Q: The target is the small ribosomal subunit protein bS20 from Rickettsia bellii, or possibly one domain of it: MANHSSAKKAARQTVKKTLVNKRRASAIKTFVKKVLHEINQGNKEEANSALVIAQSKIMQGVKKNIIKLNTASRKISKLSKKIKTMN

The starting design is a 94-residue minibinder: SREIEAIVRALRELIRAARRHLRELEAKYGRTGSAIVDLQRLLIEEAEEALRMGPEELREFAQYVAGIGMFMIERMPVSPELRRAIRELRRRAQ

Co-folded model of the target and the binder:
Amino acid sequence: MANHSSAKKAARQTVKKTLVNKRRASAIKTFVKKVLHEINQGNKEEANSALVIAQSKIMQGVKKNIIKLNTASRKISKLSKKIKTMN
Amino acid sequence: SREIEAIVRALRELIRAARRHLRELEAKYGRTGSAIVDLQRLLIEEAEEALRMGPEELREFAQYVAGIGMFMIERMPVSPELRRAIRELRRRAQ
Repeated sequence: MANHSSAKKAARQTVKKTLVNKRRASAIKTFVKKVLHEINQGNKEEANSALVIAQSKIMQGVKKNIIKLNTASRKISKLSKKIKTMN
Repeated sequence: SREIEAIVRALRELIRAARRHLRELEAKYGRTGSAIVDLQRLLIEEAEEALRMGPEELREFAQYVAGIGMFMIERMPVSPELRRAIRELRRRAQ
């Protein structure tokens, strides 16, 4: 009885956690694409703002038990350096 | 508790400052299509979400909100009022 109830609770938590992580990953991808677009347009302020949004989503994911955000974090680091060299 | 109330007050001050700054940004960049404006809205939305947290989650989520704010300060101009509110939230949420 207790084991069955605990298994159901764990399953619900796993589904909710997976969905939240999927939304974060999607948002990170969206704003990384916007950073690249704004770099290509020469819009430093817009690129920086999109980068901060993507970084905030990574920070949230890091605090909440992390999956594949290290790759996104490395990409954001590279983009940050690229933005800093823009006129 | 005193710590929780201080964090809640810091969040409310941040929201007020951010909403004032948002009006200026919307006037300058328009309401849609700008990541500058989108970021300001994100900060407000996350701070408001933090105010809906229970005591056990509040400090951690407030740290996340302050983190957004500190990233902004490092990379772009921020109104003096909002800058002070961000720094105060960071201090209280530690």

What is the site like?

A: It is a helical surface running roughly from target K34 to S80, with a mix of charged, polar and hydrophobic side chains. All structures and changes in binding here are computed, and none is confirmed by measurement.

Q: Each round is compared with the template, the best design so far. What does A35N do in the binder's second helix?

A: The starting design cannot be placed reliably on the target, so its residues, A35 included, have no known partners. The substitution is predicted to weaken binding. The new amide has no dependable contacts either, and the start remains the template.

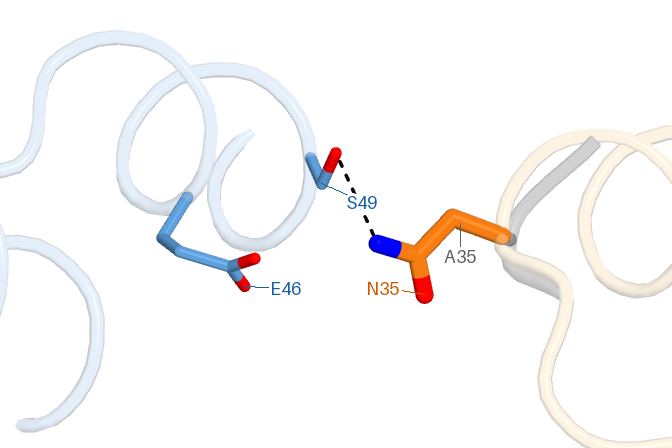
A35N near target E46 and S49, with the old binder overlaid on the new pose, the old side chain gray, the new one orange and target residues blue. These views use one predicted model apiece and draw its polar contacts as dashes; the description keeps to bonds found in a majority of the models.

Q: What about G33H with S34E, in the loop before that helix?

A: Together they give a predicted loss. Replacing glycine may restrict the loop, but neither change is tested alone.

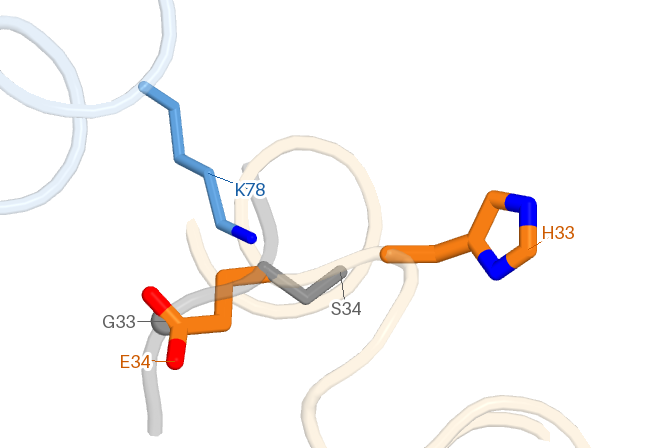
Overlay of G33H and S34E, with target K78.

Q: And R75S, in the third helix?

A: Trading the long, positive side chain for a small hydroxyl makes the modelled interaction weaker. The binder's position stays uncertain, so contacts cannot say why.

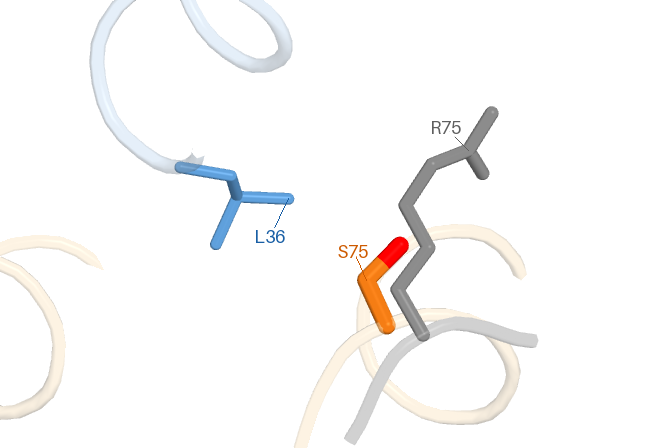
Overlay of R75S, with target L36.

Q: Suppose R75Y is paired with Y29R in the first helix?

A: Ring and charge trade places, and the variant is predicted to bind more weakly. Their effects cannot be separated.

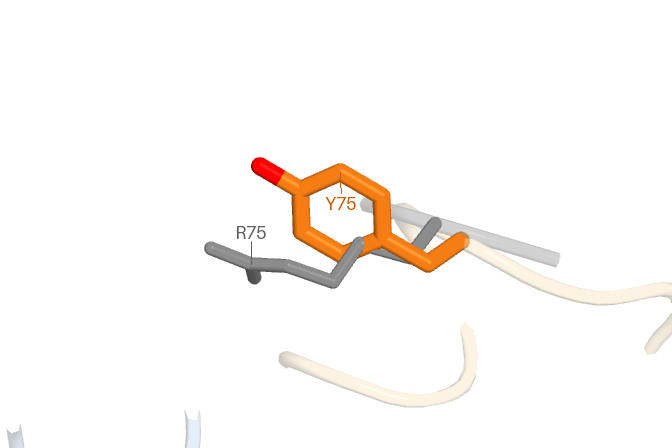
Overlay of R75Y, with no target residue near enough to draw.

Q: How does E46L fare in the binder's second helix?

A: Replacing this acid with a hydrophobic side chain is a predicted loss, with no settled interface to explain it.

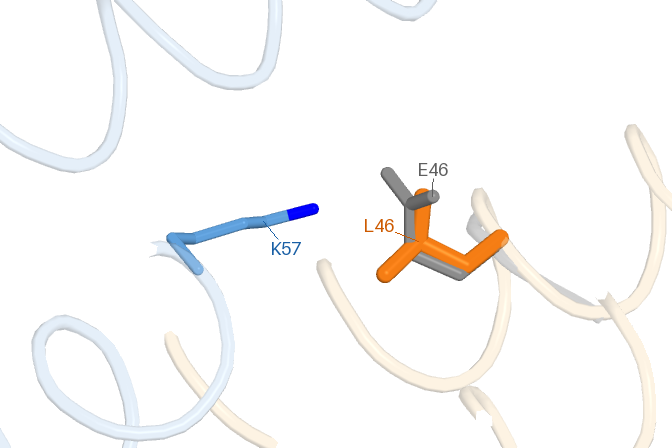
Overlay of E46L, with target K57.

Q: What of Y29F with L39Q?

A: One removes a hydroxyl from the first helix, and the other makes a second-helix position polar. The pair is predicted to weaken binding, for reasons that remain unclear.

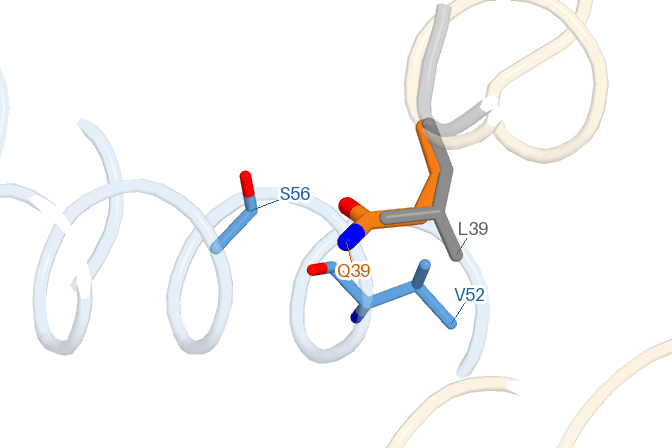
Overlay of L39Q, with target V52 and S56.

Q: And A35D with R75L?

A: Both make the binder more negative, and the modelled interaction gets weaker. Whether charge is responsible is unknown.

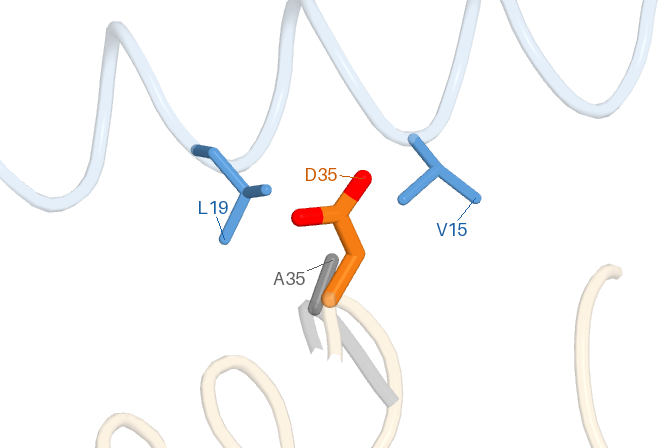
Overlay of A35D, with target V15 and L19.

Q: What happens with I36H, in the second helix?

A: A branched hydrocarbon becomes a polar ring, and the design is predicted to bind more weakly. Its placement is still unresolved.

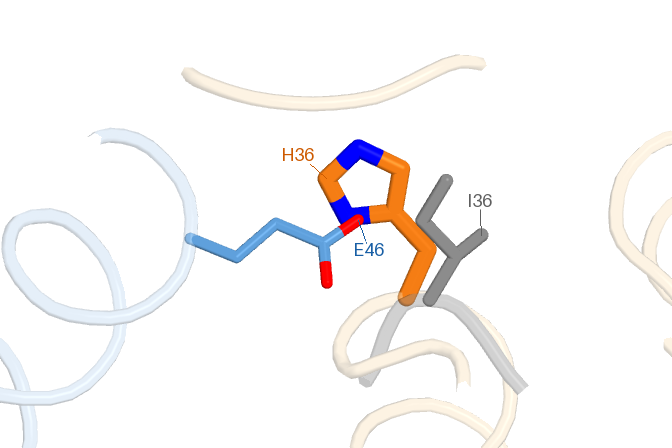
Overlay of I36H, with target E46.

Q: How about R75H?

A: Histidine is shorter than arginine and mostly neutral. It brings a predicted loss, as serine does, so arginine's reach or charge may matter.

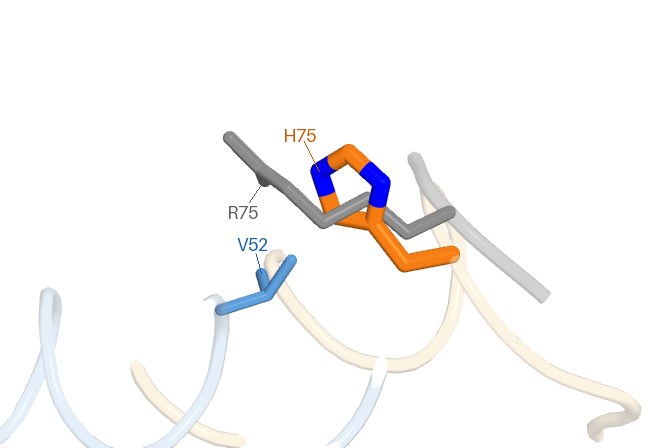
Overlay of R75H, with target V52.

Q: What if A35N comes with Y64F, in the third helix?

A: Adding the amide while removing the tyrosine hydroxyl is predicted to weaken binding on this template. No trustworthy contacts emerge.

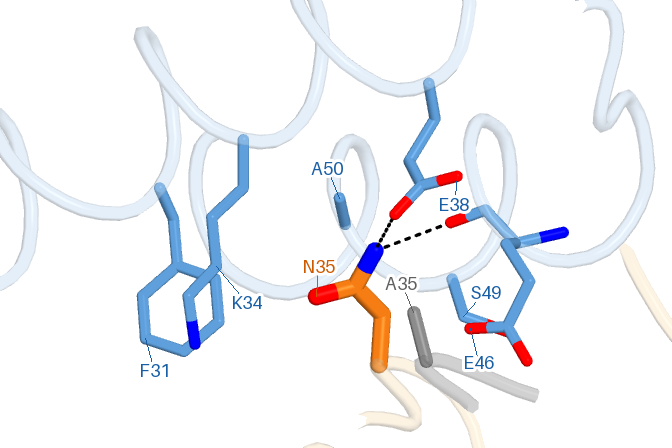
A35N, with target F31, K34, E38, E46, S49 and A50.

Q: And I36Y?

A: With this larger aromatic side chain, the modelled interaction gets weaker. Alongside the histidine result, that suggests these polar rings suit the position less well than isoleucine.

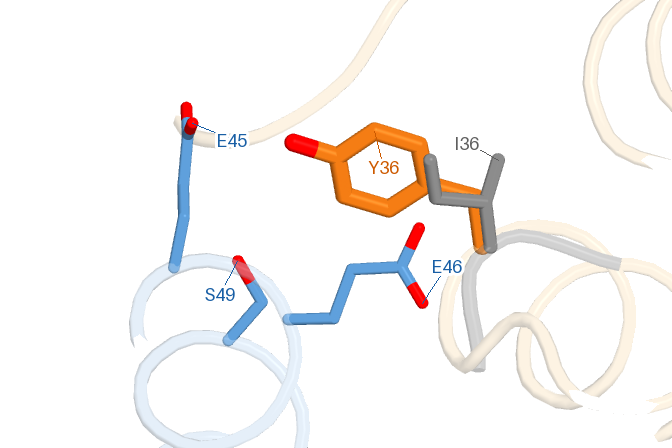
Overlay of I36Y, with target E45, E46 and S49.

Q: What does Y29K do?

A: A flexible, positive chain replaces the ring, giving a predicted loss that contacts cannot explain. The template is still the starting design.

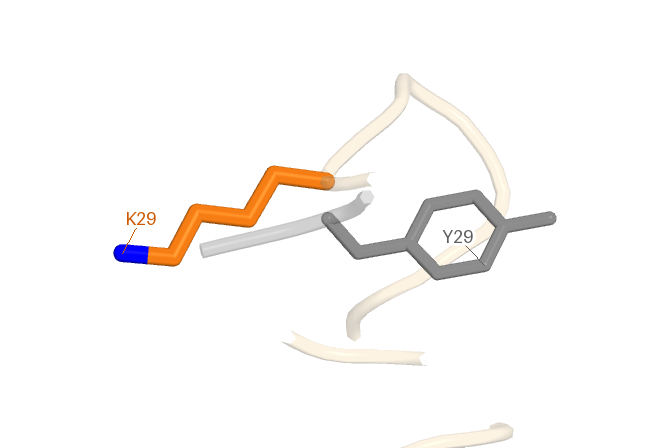
Overlay of Y29K, with no target residue within drawing range.

Q: What about F71S, in the third helix?

A: Binder F71 is bulky and hydrophobic, with no assignable partners. Serine is predicted to strengthen binding greatly, and this variant becomes the template. The binder now takes a defined position, with its S71 against target V52. The likely inference is that phenylalanine is too large for this spot, while serine lets the helix settle close to the target.

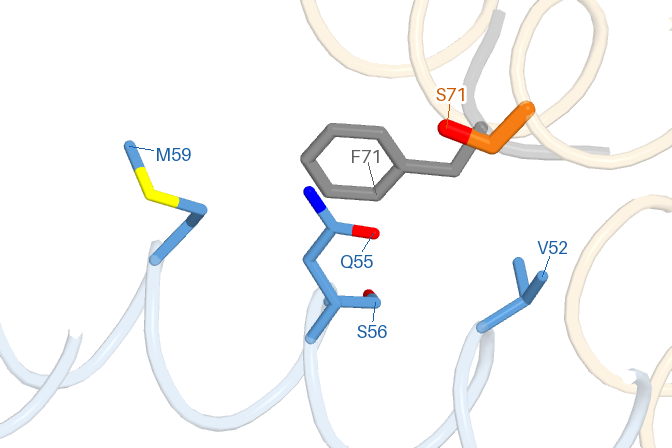
F71S, with target V52, Q55, S56 and M59.

Q: How do A35N and Y64F behave on this template?

A: Beforehand, binder A35 rests against target S49 and A50, and its backbone hydrogen-bonds to target E46. Binder Y64 lies against target Q60 and hydrogen-bonds to it and to S56. The pair gives a predicted gain, and both substitutions are carried forward.

N35 keeps alanine's contacts and adds hydrogen bonds to target E38 and to both the side chain and backbone of target E46. F64 loses the hydroxyl's bonds but still touches S56 and Q60. Elsewhere, binder E60 meets target K63 and binder S71 hydrogen-bonds to target Q55, while the backbone of binder G33 loses its bond to target K34.

An amide donating hydrogen bonds to an acidic patch is a plausible benefit, though neither substitution is isolated here. The same pair is a predicted loss on the starting design, so its value appears to depend on S71 letting the binder seat itself.

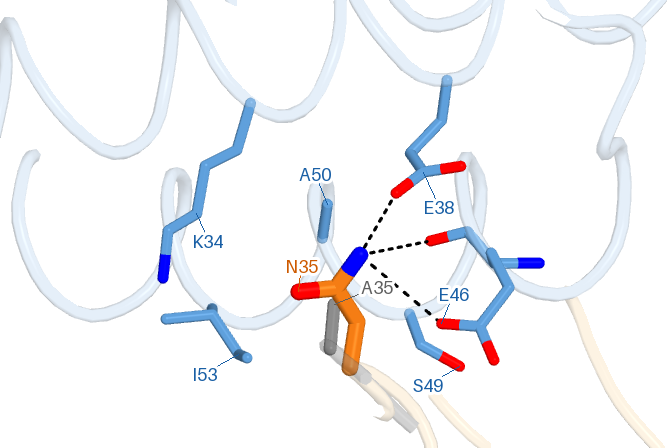
A35N, with target K34, E38, E46, S49, A50 and I53.

Q: What does L39A do in the second helix?

A: Binder L39 touches target S49, V52 and I53. The alanine variant is predicted to bind more tightly and becomes the template.

A39 keeps V52 and I53 but no longer reaches S49. Binder Y29, F64 and M72 gain contact with target E45, M59 and V52, respectively. Binder F64 leaves target S56, and hydrogen bonds disappear between binder E46 and target Q60 and between the binder's R75 backbone and target N48. A smaller side chain probably lets the helices shift into a better fit around the hydrophobic patch. The earlier glutamine offers little comparison, since it comes with Y29F on a different template.

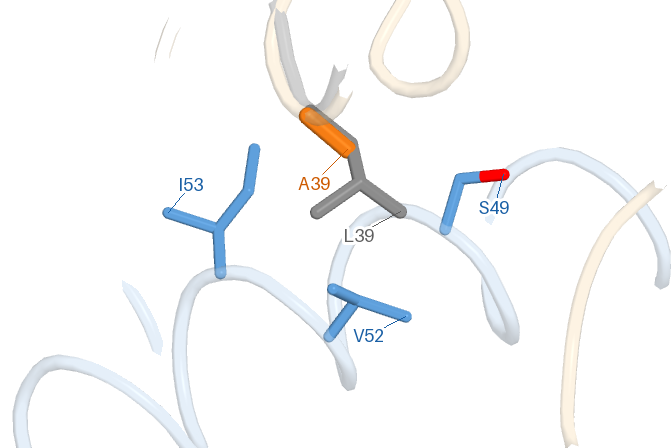
L39A, with target S49, V52 and I53.

Q: And S34H in the loop, with I68L in the third helix?

A: Binder S34 hydrogen-bonds to target E46, and binder I68 sits against target S56. The modelled interaction gets weaker, so neither substitution is kept.

H34 retains the bond to E46, but L68 only grazes target V52 and S56. Binder F64 regains S56, while binder Y29 loses target E45 and binder I36 loses target E45 and S49. Leucine's different branching may fit less snugly, or histidine may displace the residues near the loop; this round cannot distinguish the two.

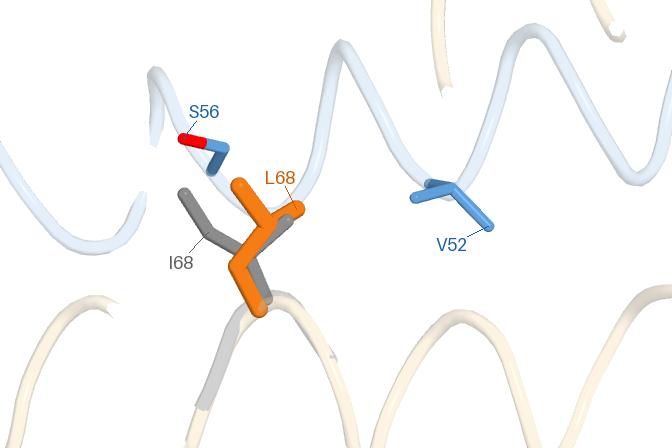
I68L, with target V52 and S56.

Q: Which design is best overall?

A: The one carrying F71S, A35N, Y64F and L39A, which has a confidently modelled interface and is predicted to bind far more tightly than the start: SREIEAIVRALRELIRAARRHLRELEAKYGRTGSNIVDAQRLLIEEAEEALRMGPEELREFAQFVAGIGMSMIERMPVSPELRRAIRELRRRAQ

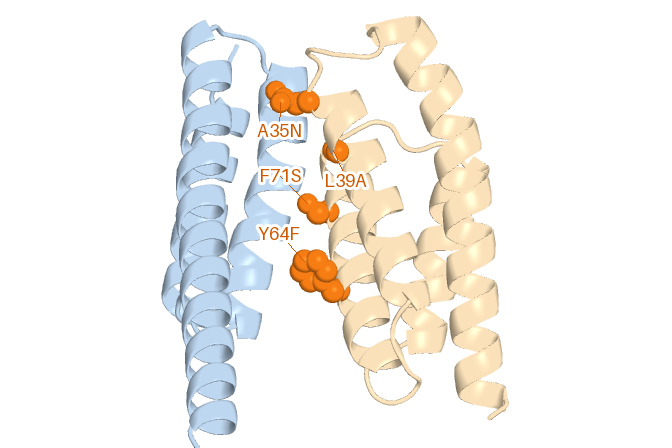
The whole final complex, with the target pale blue, the binder pale orange and side chains that differ from the start as orange spheres.

Q: So what does this target want from a binder?

A: The predictions favor small side chains facing target V52: serine at binder position 71, which also hydrogen-bonds to target Q55, and alanine at 39. Larger hydrophobic residues surround them, with binder L42 on target I53, M72 and M76 on V52, I68 on S56, and F64 on M59 and Q60.

At the target's acidic patch, they favor hydrogen-bond donors. Binder N35 engages target E38 and E46, S34 engages E46, and Y29 engages E45, with binder I36 nestled against E45 and S49. The long side chain of binder R75 lies along target N48, L51 and V52 and hydrogen-bonds to Q55 and S80.

They disfavor the bulk of phenylalanine at 71 and leucine at 39, as well as S34H combined with I68L. Replacing binder Y29, I36 or R75 also gives predicted losses, but that evidence comes from a template with no settled position, and a substitution's effect can reverse once the binder fits.